Engineer: The surface this nanobody covers is a patch of helices and loops on an L,D-TPase catalytic domain-containing protein from a Bdellovibrionales bacterium.

Target: MPELVEERSPNQKADLIFISKSTRQLFLMKNGEAFKEYRISLGLNPTGSKLYKGDFRTPEGLYTISAHEPNSDYHKALRISYPDKNDIKRANDLSKSPGGDIMIHGETNDPGILAKILEALGFENYEDISNDFIYRFNWTRGCIAVRNNEVEEIYNAVKDGTKIWIQP

Starting nanobody: QVQLQESGGGLVQAGGSLRLSCAASGRTDPPHVMAWFRQTPGKEREFVAAIFMHAGNTLYADSVKGRLTISRGNAKNTVSLQMNVLKPDDTAVYYCAAIYVDGDRVTRYWGQGTQVTVSS

In silico complex, binder last:
């Protein structure tokens, strides 16, 4: 686990994104030092690396940021280079699709599966549920979710090609 | 076909305790969420507690917070509800629910219900 070093500049660029799934943290890194930290939401099944489409797991391993998406349904998003060759082989060995479209993204007006689960539990209107409530859950299909202001910070701090290291 | 087997209901005096259990069957994968609801005659079925089976996160209705505890059982498809300091107002039929997520579809299954009666 990296230690957070005193923040230097709001315009500082990262050369690595480090994610700890077990602590639900995302760190922006420069030259081996963390300068910014965020609380994250993971897939509904937060333990274990993604094996195939529909397992609700967030990938583990070393990837890259493959695209910036400024006009996302989740405010803004950064694409992660999942699946890689090993991910594809692993899913094919299980006779399944590896999936794709794994992103770091912001909030949504329609949180998808979590909203449907909450409706099935009798909650009337998910749109009125506080963002603090959402932070209590890993609610994605495998993406990494943060708040809208946080995804903007991350979006502006990294380039396409920046490495992202997702650990258990 | 998904089926839920509830157990542990009965008659108990106010201030007493009861433990309900529920097991889901019919699929090899566990439910995403298991939950308890309750219903008194003439009223709508109301949420009591839920647990997200993979991560262990819990939700409680305000009316039961601190007195009722939902937990996962020993098997991955089981849930229990520990009910302490029971009040006559807790008298109801308690229903287990299991929620499965398949792609974009969320499907809820109900148990048959078990009666809990709290006498003064």
């Amino acid at each position: 686990m990296p230690e957070l070093v005193e923040e230097r500049s709001p315009n500082q660029k990262a050369d690595l994104i480090f994610i700890s799934k077990s602590t639900r943290q995302l760190f922006l890194m420069k030259n081996g030092e963390a300068f910014k930290e965020y609380r994250i939401s993971l897939g509904l099944n937060p333990t274990g690396s993604k094996l195939y489409k529909g397992d609700f797991r967030t990938p583990e391993g070393l990837y890259t940021i493959s695209a910036h998406e400024p006009n996302s349904d989740y405010h803004k998003a950064l694409r992660i280079s999942y699946p890689d060759k090993n991910d594809i082989k692993r899913a094919n060995d299980l006779s399944k699709s590896p999936g794709g479209d794994i992103m770091i993204h912001g909030e949504t007006n329609d949180p998808g599966i979590l909203a449907k689960i909450l409706e099935a539990l009798g909650f009337e209107n998910y749109e009125d549920i506080s963002n603090d409530f959402i932070y209590r859950f890993n609610w994605t299909r495998g993406c990494i979710a943060v708040r809208n202001n946080e995804v903007e910070e991350i979006y502006n701090a990294v380039k396409d090609g920046t490495k992202i290291w997702i650990q258990p | 076909q998904v089926q839920l087997q509830e157990s542990g209901g009965g008659l108990v005096q106010a201030g007493g305790s009861l433990r309900l259990s529920c097991a889901a069957s019919g699929r090899t994968d566990p439910p995403h969420v298991m939950a308890w609801f309750r219903q008194t005659p003439g009223k709508e079925r109301e949420f009591v507690a839920a647990i997200f089976m993979h991560a262990g996160n819990t939700l409680y209705a305000d009316s039961v917070k601190g007195r009722l505890t939902i937990s996962r059982g020993n098997a991955k498809n089981t849930v229990s509800l520990q009910m302490n300091v029971l009040k006559p107002d807790d008298t109801a039929v308690y229903y287990c629910a299991a929620i499965y997520v398949d792609g974009d579809r969320v499907t809820r299954y109900w148990g048959q219900g078990t009666q809990v009666t709290v006498s003064s």

Analyst: Numbering runs sequentially along each chain, not by an antibody scheme. All structures and binding changes here are computed, not measured. Mutations are always in the binder, and the template is the best design so far.

Engineer: Does H32F+H54Y raise, lower or preserve binding?

Analyst: It raises predicted binding, and becomes the template. In CDR1, Phe32 keeps histidine's contact with target Leu44 and adds target Phe56, plausibly suiting these nonpolar neighbors better. In CDR2, Tyr54 rests on target Asn45 as histidine does. Either mutation could contribute.

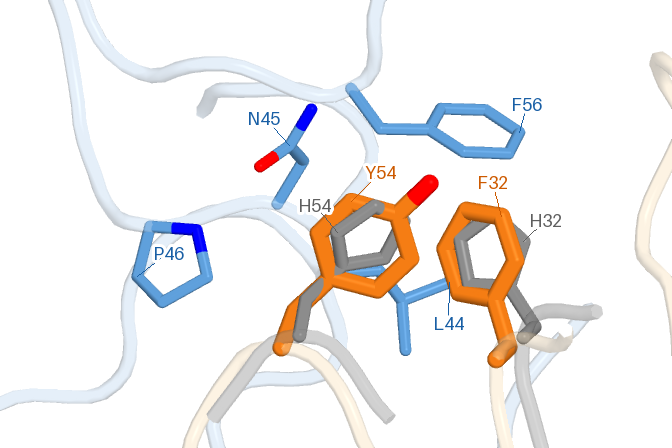
H32F and H54Y near target Leu44, Asn45 and Phe56, with old side chains gray, new ones orange and target residues blue. Throughout, dashed lines are the polar contacts of just the one model drawn; a bond that most other predictions lack is treated as absent in the text.

Engineer: How does predicted affinity change with V33I+R108K?

Analyst: It falls, so the template stays. Ile33 still meets target Leu121, and Lys108 in CDR3 keeps the hydrogen bond to target Ala120's backbone. But binder Phe47 and Ala50 lose Leu121, perhaps because the larger isoleucine crowds them.

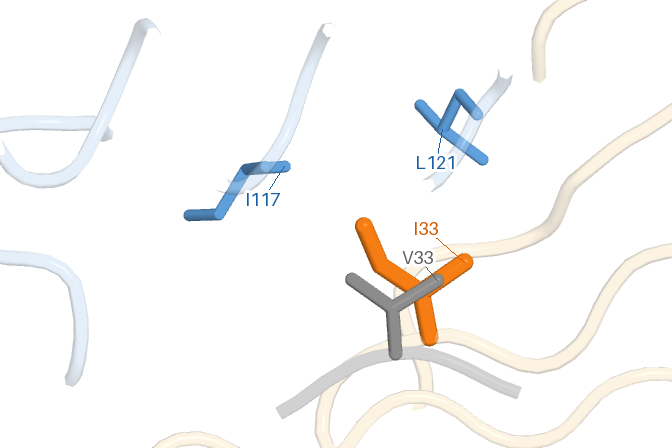
V33I beside target Ile117 and Leu121.

Engineer: Is F32L+L59Y likely to make the binder stickier?

Analyst: No, likely less sticky. Leu32 trades target Phe56 for Ile117, while Tyr59 in CDR2 keeps target Phe137 but loses Phe133. Binder Asn57 also loses its hydrogen bond to target Arg136's backbone, suggesting that CDR2 sits less well.

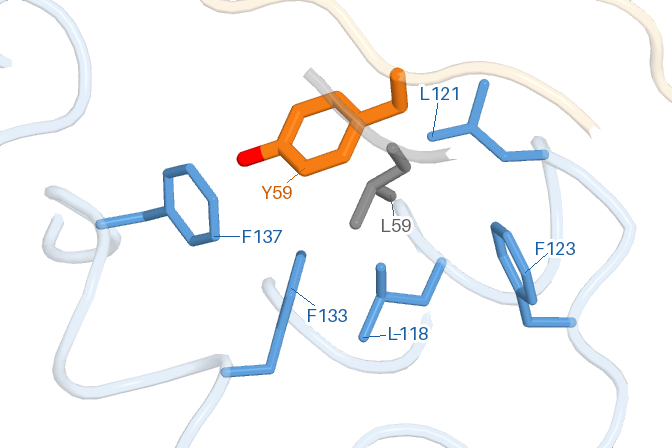
L59Y near target Phe123, Phe133 and Phe137.

Engineer: With N57I+G103R, is binding tightened or loosened?

Analyst: Loosened, the prediction says. Ile57 gains target Phe133, but its side chain cannot hydrogen-bond to target Arg136. Arg103 in CDR3 keeps the backbone hydrogen bond to target Arg141, yet brings like charges together, which may also cost something.

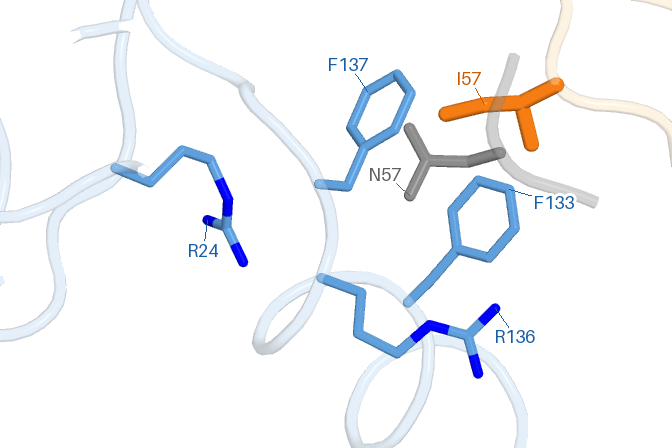
N57I near target Phe133, Arg136 and Phe137.

Engineer: What does L59R+G103D do to binding?

Analyst: It lowers predicted binding. Arg59 exchanges target Phe137 for Phe123, placing a charge among nonpolar rings, and binder Phe52 loses target Leu114. Asp103 keeps glycine's backbone bond to target Arg141, so position 59 seems the likelier cause.

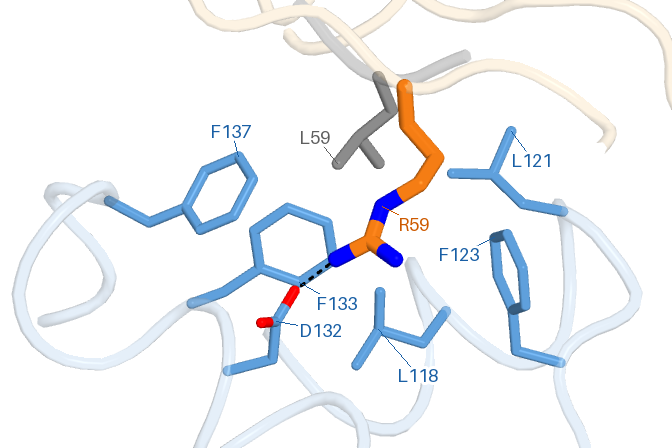
L59R among target Phe123, Phe133 and Phe137.

Engineer: Where does affinity go with F32V+V33W?

Analyst: Predicted affinity falls sharply. Val32 loses target Phe56 and only grazes Leu44. Trp33 adds target Ile117 to Leu121, but binder Phe52 loses Ile117 and Leu114. The bulky indole may displace a neighbor while the short valine leaves a gap.

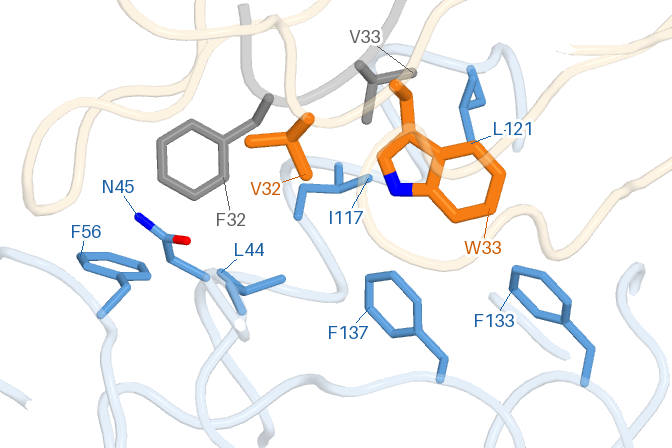
F32V and V33W near target Leu44, Phe56, Ile117 and Leu121.

Engineer: Would F52L+I99V make it stickier?

Analyst: No, likely less sticky. Phe52 in CDR2 spans target Leu114, Ile117 and Phe137, whereas leucine reaches only Phe133. Val99 in CDR3 keeps target Ala120 but loses Leu121. Both smaller side chains seem to underfill the interface, despite a new hydrogen bond from binder Asn57 to target Phe133's backbone.

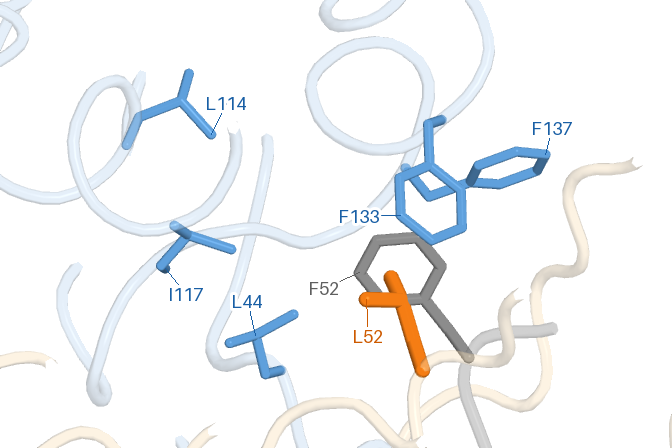
F52L near target Leu114, Ile117, Phe133 and Phe137.

Engineer: Does F52V+N57G+I99V+V106Y tighten or loosen binding?

Analyst: It loosens it greatly in the prediction, with no reliable binding arrangement from which to read contacts. Three interface side chains shrink or vanish, while tyrosine replaces a CDR3 valine that lies against target Ile113, Lys116 and Ile117. Lost packing and crowding are both possible.

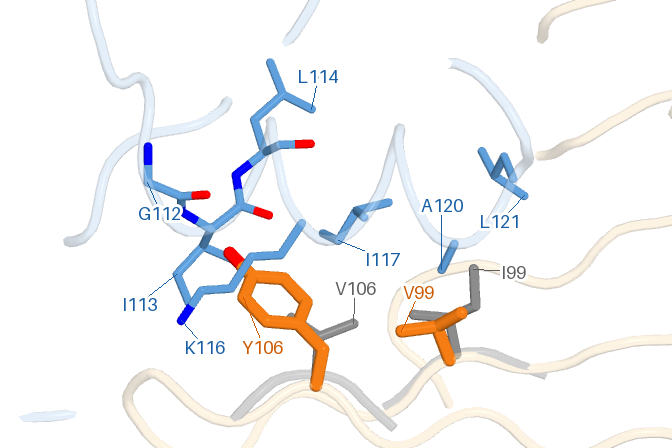
V106Y and I99V, laid onto the template's pose, near target Ile113, Lys116, Ile117 and Leu121.

Engineer: Is binding raised, lowered or preserved by A55D+R108K?

Analyst: Predicted binding is raised greatly, making this the template. In CDR2, Ala55 rests on target Pro46, whereas Asp55 hydrogen-bonds to target Asn138. Binder Thr58 gains a backbone bond to target Arg136, and binder Leu59 regains target Phe123. Lys108 keeps arginine's contacts and also appears in an earlier, weaker mutant, so aspartate is the likelier contributor, though it is not isolated.

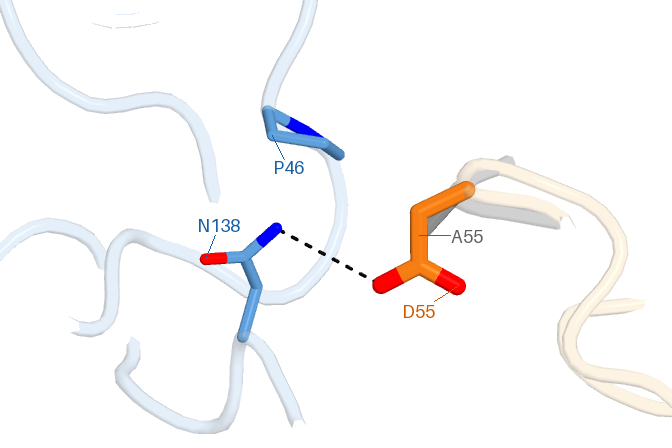
A55D beside target Pro46 and Asn138.

Engineer: Describe the affinity change from F52W+D55N+V101L+K108M.

Analyst: Predicted affinity drops steeply. Asn55 and Met108 lose the hydrogen bonds to target Asn138 and Ala120. Trp52 loses target Ile117, and Leu101 in CDR3 loses target Phe56. The damage could be spread across all four.

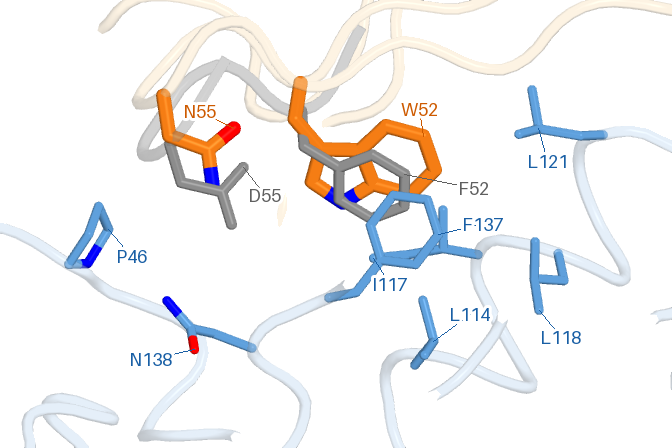
F52W and D55N near target Pro46, Ile117, Phe137 and Asn138.

Engineer: Is F52L+T58S+I99V+K108A likely to be stickier?

Analyst: No, likely far less sticky. Leu52 retains only target Phe137, while Ser58 and Ala108 lose the bonds to target Arg136 and Ala120. Val99 shifts from target Ala120 to Ile117. Binder Val33, Phe47 and Ala50 all leave target Leu121, suggesting that the nonpolar core has rearranged.

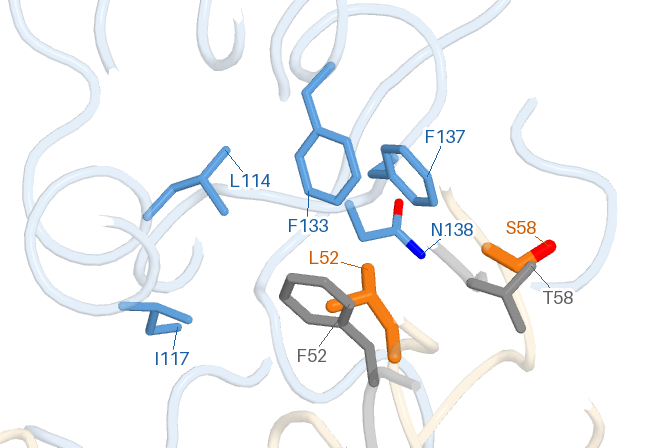
F52L and T58S near target Leu114, Ile117 and Phe137.

Engineer: Tighter or looser with F32R+Y54R?

Analyst: Much looser, as modelled. Arg32 merely brushes target Leu44 and Phe56, where phenylalanine packs against both, probably because a charged, flexible chain suits them poorly. Arg54 gains a hydrogen bond to target Asn45 and touches Pro46, but the pair still fares badly.

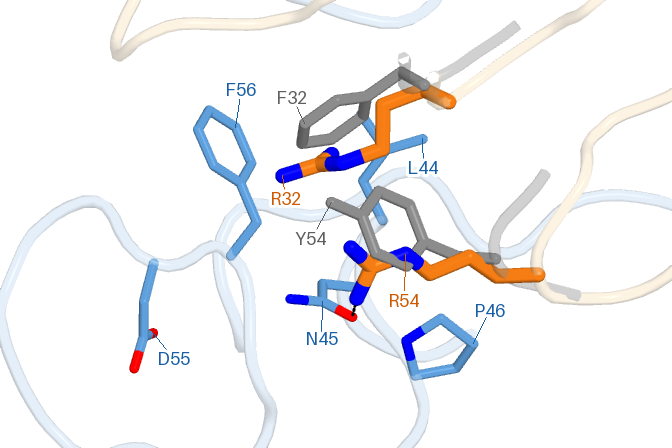
F32R and Y54R near target Leu44, Asn45, Pro46 and Phe56.

Engineer: Does F52W+D55L raise binding, lower it or preserve it?

Analyst: It lowers predicted binding substantially. Trp52 trades target Ile117 for Leu118. Leu55 rests on target Pro46 but cannot hydrogen-bond to Asn138, and binder Thr58 loses its bond to target Arg136. Both Trp52 mutants also remove binder Asp55, so the two effects remain entangled.

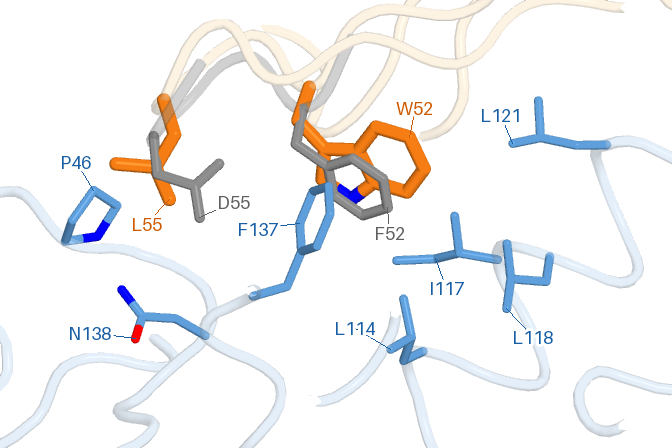
F52W and D55L near target Pro46, Ile117, Leu118 and Asn138.

Engineer: What happens to affinity with P30G+P31L+G103D+K108R?

Analyst: Predicted affinity rises, and this becomes the template. Gly103 only skims the target in the preceding template, whereas Asp103 makes a backbone hydrogen bond and a salt bridge with target Arg141. Arg108 keeps the bond to target Ala120. CDR1 positions 30 and 31 make no lasting contact before or after, though binder Phe32 gains target Ile117. The charge pair is a plausible contributor, but G103D with L59R forms no such bridge and fares worse, so context appears to matter.

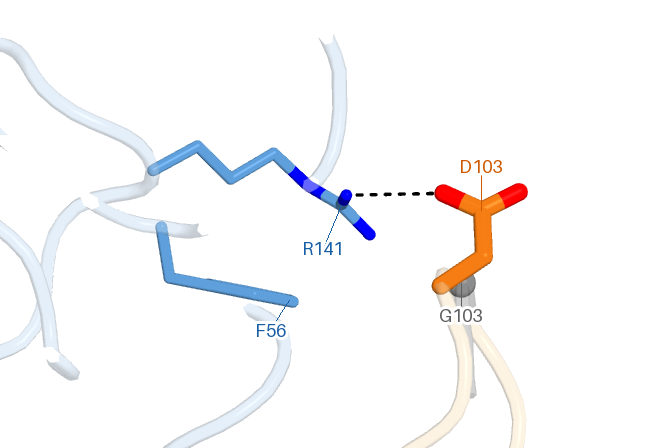
G103D beside target Phe56 and Arg141.

Engineer: Would A50L+N57E make the binder stickier?

Analyst: No, likely less sticky. In CDR2, Ala50 fits against target Leu121, but the larger leucine hardly meets it, perhaps for lack of room to settle. Glu57 keeps target Phe137 but loses the bond to Arg136's backbone, consistent with a carboxylate lacking asparagine's hydrogen-bond donor.

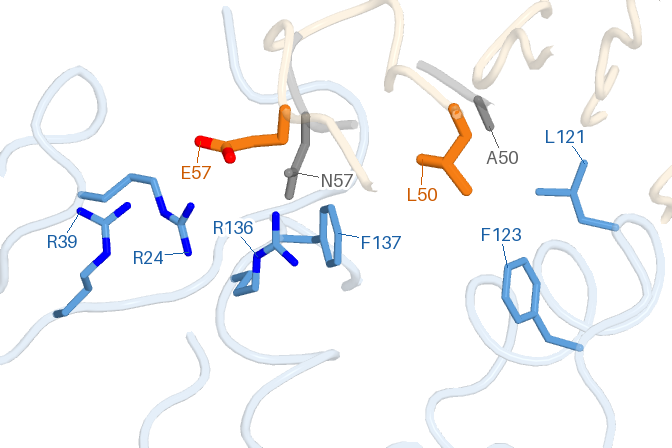
A50L and N57E near target Leu121, Arg136 and Phe137.

Engineer: Is binding tightened or loosened by F32D+D103E?

Analyst: Loosened, going by the prediction. Asp32 loses target Phe56 and Ile117 and scarcely reaches Leu44. Glu103 retains the negative charge but loses both the salt bridge and the backbone bond to target Arg141, so side-chain length may matter as well as charge.

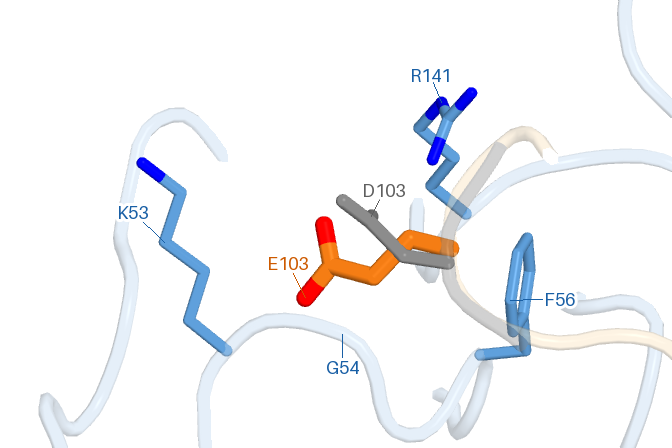
D103E near target Lys53, Phe56 and Arg141.

Engineer: Does Y54R+T58N raise, lower or preserve binding?

Analyst: It roughly preserves predicted binding, so the template stays. Arg54 adds a hydrogen bond to target Asn45, while Asn58 only brushes target Arg136, as threonine does in this template. Binder Phe32 and Ile99 lose target Ile117, possibly offsetting the new bond. This tolerance points toward F32R as the main problem in F32R+Y54R.

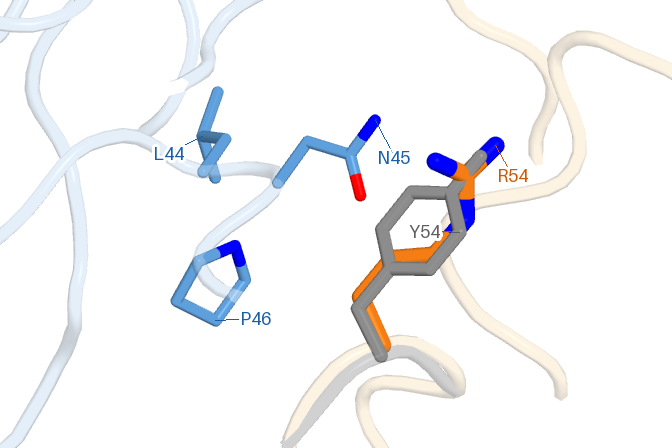
Y54R beside target Leu44, Asn45 and Pro46.

Engineer: Which design comes out best overall?

Analyst: The one carrying P30G+P31L+H32F+H54Y+A55D+G103D, with position 108 back to arginine. It is predicted to bind far better than the start.

Final nanobody: QVQLQESGGGLVQAGGSLRLSCAASGRTDGLFVMAWFRQTPGKEREFVAAIFMYDGNTLYADSVKGRLTISRGNAKNTVSLQMNVLKPDDTAVYYCAAIYVDDDRVTRYWGQGTQVTVSS

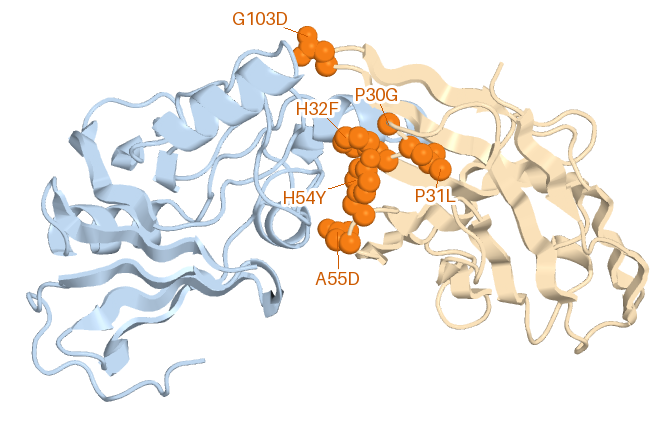
The final complex, target pale blue and binder pale orange, with side chains that differ from the start as orange spheres.

Engineer: What does this target want from a binder?

Analyst: The predictions favor a closely fitted nonpolar core, although mutations come in groups, so single-position preferences are inferences. Binder Phe32 covers target Leu44 and Phe56, and binder Phe52 spans target Leu114, Ile117 and Phe137. Binder Val33, Ala50 and Ile99, with framework Phe37 and Phe47, surround target Leu121. Binder Leu59 meets a cluster of target phenylalanines, while binder Val101 and Val106 lie along target Ile113 and Ile117.

Around that core, they favor well-placed polar groups: binder Asp55 for target Asn138, Asn57 for the backbone of target Arg136, Asp103 and Asp104 for target Arg141, and arginine or lysine at 108 for the backbone of target Ala120. Binder position 54 appears to accept tyrosine or arginine.

They disfavor charge at binder positions 32 and 59, smaller side chains at 32, 52 and 99, extra bulk at 33, 50 and 52, and replacements that give up those hydrogen bonds, even ones as similar as glutamate for aspartate.